# Minibinder design against a Sphingomonas VapC family toxin

The target is a type II toxin-antitoxin system VapC family toxin from Sphingomonas.

Target sequence: MIIVDTSIVGPFVLPDEAATLPPEVVNRVFDSSLIVPHHWRLEVANMLRTAVRRDRITIGQRETILRRLASLEVIVDWLGQDQVWTTVLALSDRFELTPYDAAYLELAQRHDGALATLDHRLAAAAAHLSISLVVLES

Starting binder: NDKKFEKTLEKLEKLVKKLEKMDGKDNKKEVAQLAVEIAVELDKISKKTKSKKIKKMVVKLFEELVKIMKKNKILALWLFSILEEAKRSLQ

Co-folded model of the target and the binder:
């Protein structure tokens, strides 16, 4: 099971990010069983809204991306909300991350899952916690 | 300028034919990387051109590229978004 943040979604859905990772790495992540915190969908929506505003994609492209994302079997974790004011906030303080980012660490720990992220700070925190990273830093 | 786009599309068509010949060999990572680069360039032309002729050329090359990428299991949502948008703009 792989935990995905918003940064790893970019190479999958945004044409101008397609070359940032080898395509086989992106496909390996998104062909896996995926689990995300509740706020992930809002983060993706915001990313795509911003991409349209910045003329990186059209509204029609966003509609296609969202329709196809909705057809993926991405599990939304419903238990993590109970951890936000406790474990998530503690991880946020410890690693100087936002609670939004720290939620991915809590989820990975609770599910004993691997994390797929391009965010260097989140990846560094995951490494300190011995959370497996799908995308290795260079 | 449509002449500039047509020349670029001729170059991209040659690269797509090169990819077809590379398919199924020990160079799958190279095939994947070149296919992504071609798709990105086709998207740029599709967004800039107003010519139906050039848009039809773009769609044809996207469809060939999708077949190659699909055979190599290299499909991402951005690729489908570009192809579907290019087809919508022809209608």
């Amino acid at each position: 099971m792989i935990i995905v943040d918003t940064s790893i979604v970019g190479p999958f859905v945004l044409p101008d990010e397609a070359a940032t990772l080898p395509p086989e790495v992106v496909n390996r992540v998104f062909d896996s069983s995926l689990i995300v915190p509740h706020h992930w969908r809002l983060e993706v929506a915001n990313m795509l809204r911003t991409a349209v505003r910045r003329d990186r994609i059209t509204i029609g492209q966003r509609e296609t991306i969202l329709r196809r994302l909705a057809s993926l079997e991405v599990i939304v974790d419903w238990l993590g909300q109970d951890q936000v004011w406790t474990t998530v906030l503690a991880l946020s303080d410890r690693f100087e991350l936002t609670p939004y980012d720290a939620a991915y660490l809590e989820l990975a720990q609770r599910h004993d899952g691997a994390l797929a992220t391009l965010d260097h700070r989140l990846a560094a925190a995951a490494a300190h916690l011995s959370i497996s990273l799908v995308v290795l830093e260079s | 300028n449509d002449k500039k786009f047509e020349k670029t599309l001729e170059k991209l068509e040659k690269l797509v034919k090169k990819l077809e010949k590379m398919d199924g060999k020990d160079n799958k990572k190279e095939v994947a990387q070149l296919a992504v680069e071609i798709a990105v360039e086709l998207d740029k032309i599709s967004k800039k051109t107003k010519s139906k002729k050039i848009k039809k050329m773009v769609v044809k090359l996207f469809e060939e590229l999708v077949k190659i990428m699909k055979k190599n299991k290299i499909l991402a949502l951005w690729l489908f978004s570009i192809l579907e948008e290019a087809k919508r703009s022809l209608q």

All structures and binding effects described here are computational predictions, not measurements.

## 1. Candidate L75I+E84R

L75I+E84R ranks far lower than the starting binder, which remains the template (the best design so far). No reliable pose emerges. Loop residue L75 only grazes the target, whereas E84 on helix 4 hydrogen-bonds to target T64 and forms salt bridges with R67 and R68. Arginine there would plausibly repel that positive patch, though the two mutations are not separated.

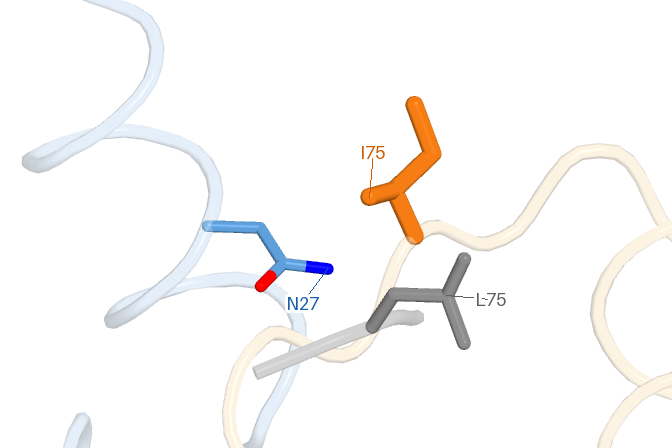
L75I near target N27, overlaid on the template's pose, with the old side chain gray, the new one orange and target residues blue. In every panel, a dashed line is a polar contact in that particular model; some don't hold up in repeat predictions, and the text doesn't count them.

## 2. Candidate V36I+I74M+L77T

V36I+I74M+L77T is predicted to be very harmful, and its placement is uncertain. In the template, V36 rests against target A18, A19 and P23, I74 is marginal, and L77 lies among target F12, V13, R68 and L69. Small, polar threonine may fill that largely greasy site poorly, but the other mutations could contribute.

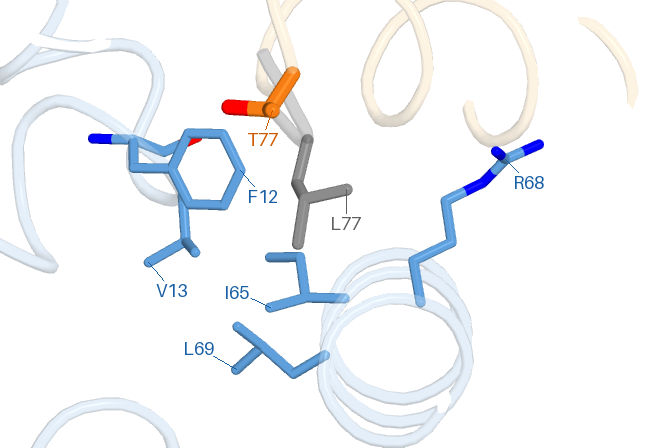
L77T overlaid on the template's pose, with target F12, V13, I65, R68 and L69.

## 3. Candidate L77I+I82L+E85D

With L77I+I82L+E85D, predicted affinity rises, and this becomes the template. All three sit on helix 4. I77 keeps the backbone hydrogen bond to target F12 and leucine's packing partners, and adds target I65. L82 still meets target P15, and the shorter D85 still hydrogen-bonds to target T58. A snugger fit at 77 may explain the gain, though no mutation is tested alone.

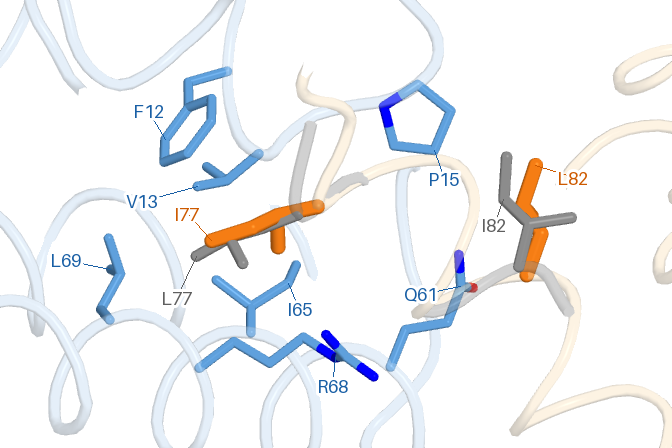
L77I and I82L with target F12, V13, P15, Q61, I65, R68 and L69.

## 4. Candidate K28M+S81A

K28M+S81A ranks higher and is carried forward. On helix 2, methionine turns a glancing contact into packing against target P23 and E24. A81 loses serine's hydrogen bond to target Q61 but stays against Q61, T64 and I65. Binder D43 and D85 now hydrogen-bond to Q61, while D85 loses its packing against T58. Either the added nonpolar contact or the rearranged bonding could account for the gain.

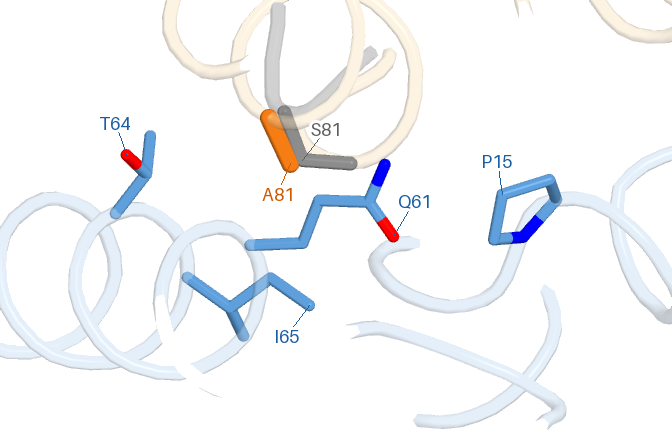
S81A with target P15, Q61, T64 and I65.

## 5. Candidate K29R+D85I

Predicted affinity falls sharply with K29R+D85I, and the model cannot place the binder with confidence. K29 only brushes target P23, but D85 hydrogen-bonds to target T58 and Q61. An isoleucine side chain cannot make those bonds, so it is the likelier cause.

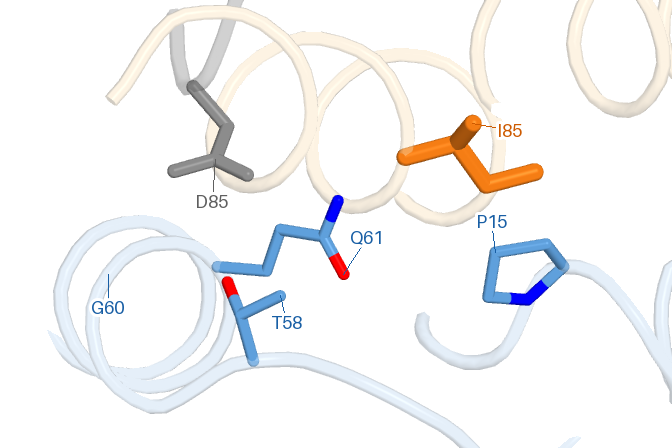
D85I overlaid on the template's pose, with target P15, T58, G60 and Q61.

## 6. Candidate K73L+D85Y

K73L+D85Y ranks lower and adopts a different pose. Binder position 73 trades a backbone hydrogen bond with target N27 for contact with S71 and L72. Y85 leaves target T58 and Q61 for P15 and D16. A bulky ring may not suit the polar site that aspartate occupies, although the shift could stem from either mutation.

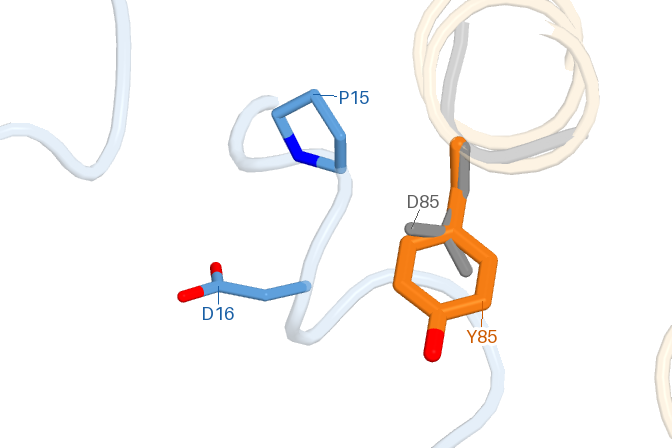
D85Y with target P15 and D16, the template binder overlaid on the candidate's pose.

## 7. Candidate D43N+I77R

D43N+I77R is predicted to be severely harmful, leaving no dependable pose. D43 on helix 2 hydrogen-bonds to target Q61, which asparagine could in principle still do. The more drastic change is I77R, which would put a positive charge among target F12, V13, I65 and L69, right beside R68.

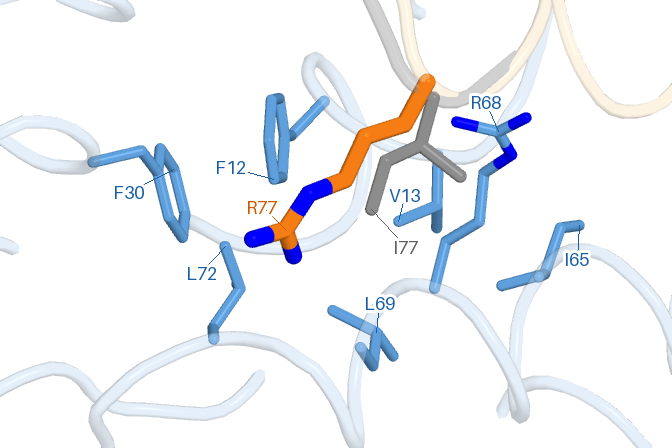
I77R overlaid on the template's pose, with target F12, V13, F30, I65, R68, L69 and L72.

## 8. Candidate M28Y+K47S+E84L

M28Y+K47S+E84L ranks far below the template, with no trustworthy complex. Tyrosine may be awkward where M28 meets target P23 and E24, while K47 has little contact to lose. Leucine cannot replace E84's bonds to target T64, R67 and R68. Together with candidate 1, this suggests that the glutamate matters.

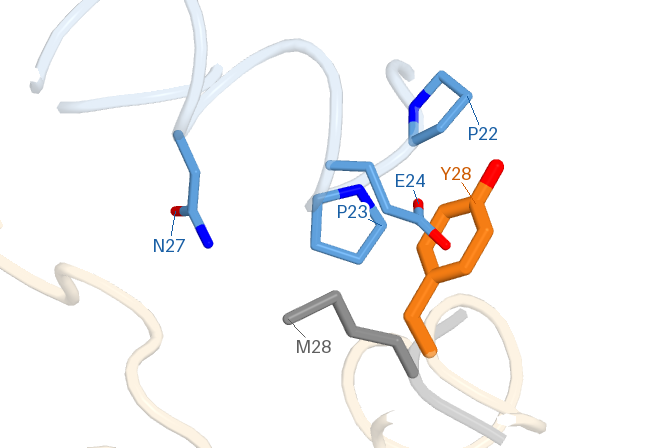
M28Y overlaid on the template's pose, with target P22, P23, E24 and N27.

## 9. Candidate A76F+F80E

A76F+F80E is predicted to be harmful. A76 lightly touches target F12, and the larger F76 finds no stable partner. E80 replaces phenylalanine's packing against target R68 with a salt bridge, but binder E84 loses its own bridge to R68, so the charge pair seems merely to move. Packing also disappears between binder L75 and target N27, and between binder I77 and target L69.

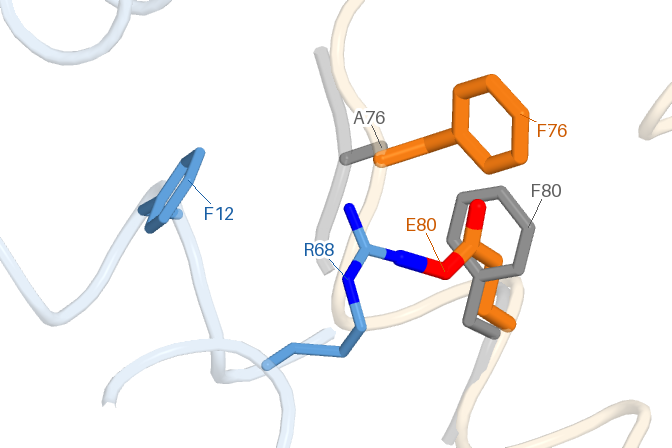
F80E and A76F with target F12 and R68.

## 10. Candidate K47E+L75I

Predicted affinity falls with K47E+L75I. In this template, L75 lies against target F12, N27, F30 and D31. I75 retains only the backbone hydrogen bond to N27, perhaps because its branch near the backbone shortens its reach. E47 also loses lysine's faint contact with target T58 and Q61, and the charge reversal may contribute.

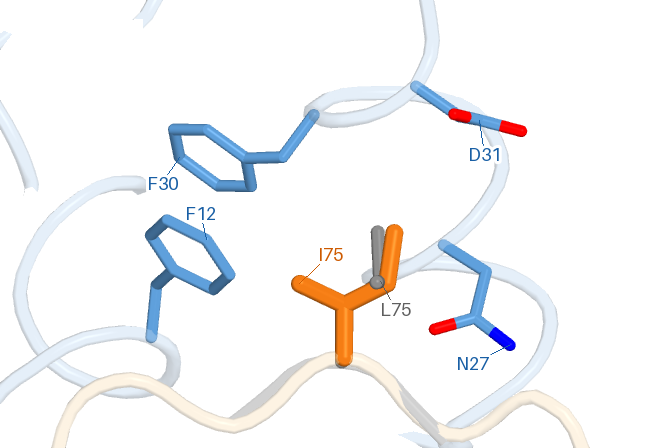
L75I with target F12, N27, F30 and D31.

## 11. Candidate A32N+V40M

A32N+V40M is predicted to be helpful and becomes the template. N32 keeps alanine's contact with target P23 and adds a hydrogen bond to the backbone of A18. V40 has no lasting target contact, whereas the longer methionine reaches P15 and D16. Both extend helix 2's share of the interface, so either may be responsible.

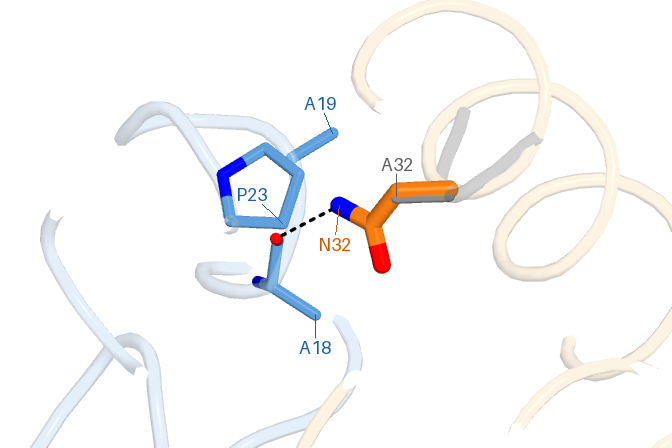
A32N with target A18, A19 and P23.

## 12. Candidate I77W+F80E

I77W+F80E ranks lower. W77 reaches target L72 but gives up V13, I65 and the backbone hydrogen bond to F12, suggesting that the ring is too large to sit as isoleucine does. E80 again takes over the salt bridge to target R68 from binder E84, and binder L75 loses contact with target F30.

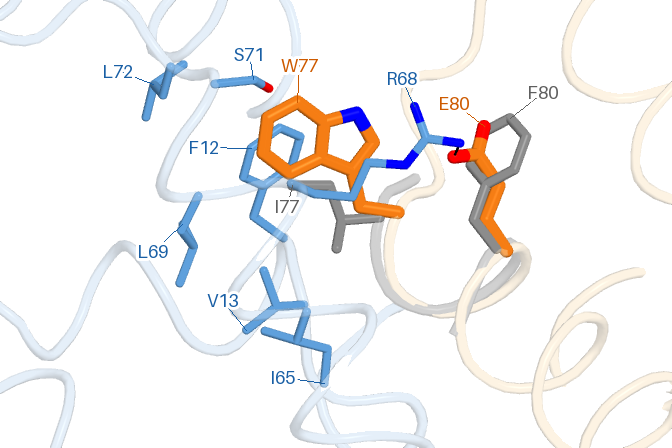
I77W and F80E with target F12, V13, I65, R68, L69, S71 and L72.

## 13. Candidate I77W+A81S

For I77W+A81S, predicted affinity falls. W77 shows the same losses as in candidate 12. S81 regains its hydrogen bond to target Q61, while binder D43 and D85 lose theirs and M40 leaves target D16. This mirrors candidate 4 and suggests that serine competes with the aspartates for Q61, though its cost cannot be separated from tryptophan's.

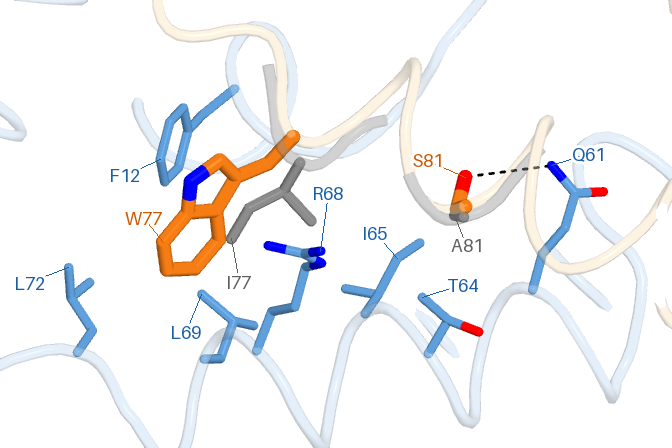
I77W and A81S with target F12, Q61, T64, I65, R68, L69 and L72.

## 14. Candidate D23E+K67A+L75K

D23E+K67A+L75K ranks about level with the template, which is kept. Binder positions 23 and 67 make no steady target contact before or after. K75 loses packing against target N27 and F30, but keeps F12 and the backbone bond to N27. Its new salt bridge to target D31 may offset the loss.

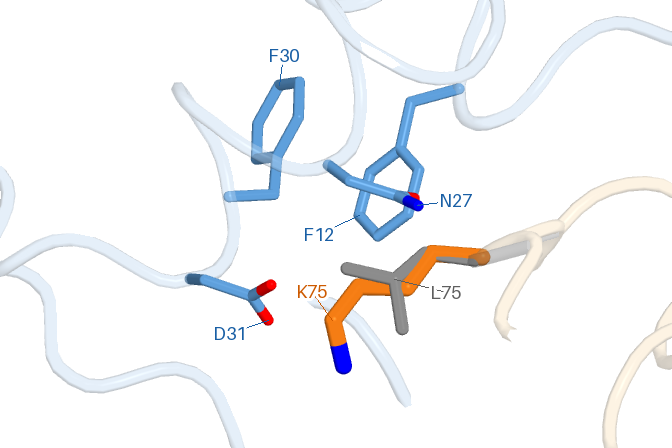
L75K with target F12, N27, F30 and D31.

## 15. Candidate N1G+K11E

N1G+K11E is predicted to be harmless but brings no gain, so the template stays. Neither the binder's N-terminus nor position 11 on helix 1 engages the target in either design, consistent with the unchanged rank.

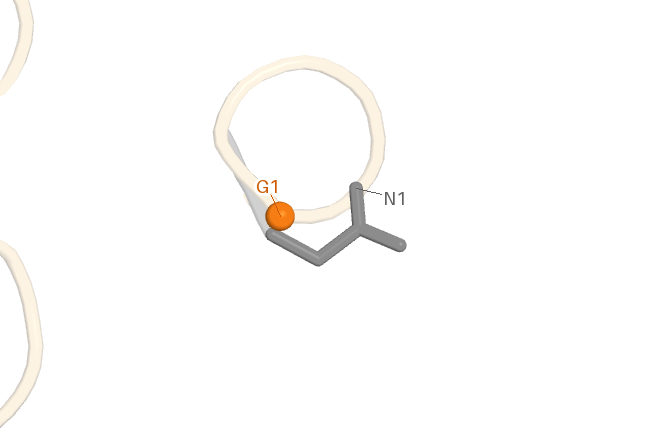
N1G, with no target residue close enough to draw.

## 16. Candidate K29S+L75K

K29S+L75K leaves predicted affinity about unchanged and is not adopted. Like lysine, S29 only skims the target around P23. K75 loses target F12 and F30, stays against N27 and again pairs with D31. Charge pairing appears to compensate for lost nonpolar contact at this loop position.

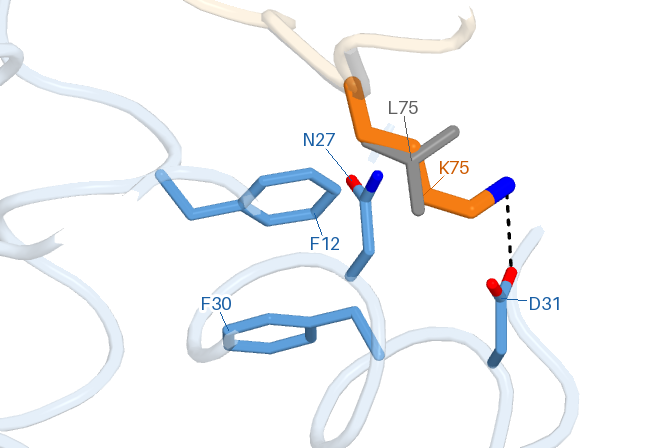
L75K beside target F12, N27, F30 and D31.

## Final design and what the target favors

The best design is candidate 11, carrying K28M+A32N+V40M+L77I+S81A+I82L+E85D. It ranks far higher than the starting binder, and its predicted interface is confident.

Final binder: NDKKFEKTLEKLEKLVKKLEKMDGKDNMKEVNQLAVEIAMELDKISKKTKSKKIKKMVVKLFEELVKIMKKNKILAIWLFALLEDAKRSLQ

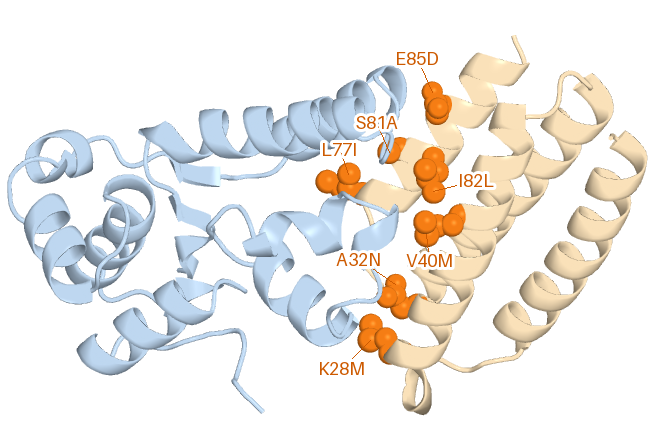
The final complex, with the target pale blue, the binder pale orange and side chains that differ from the start as orange spheres.

The predictions favor a nonpolar center on binder helix 4. Position 77 suits a medium aliphatic side chain such as isoleucine against target F12, V13, I65 and L69. I77 and W78 both hold backbone hydrogen bonds to target F12, with F80 against target R68, L82 against P15 and a small A81 beside Q61.

Around that center, they favor acidic side chains: binder E84 for target T64, R67 and R68, D85 for T58 and Q61, and D43 for Q61. On helix 2, methionines at 28 and 40 and asparagine at 32 cover the target from P15 to E24. Loop position 75 accepts leucine, or lysine paired with target D31.

The changes to avoid, all inferred from combined mutations, are threonine, arginine or tryptophan at 77, loss of the acid at 84 or 85, glutamate at 80, isoleucine at 75 and serine at 81.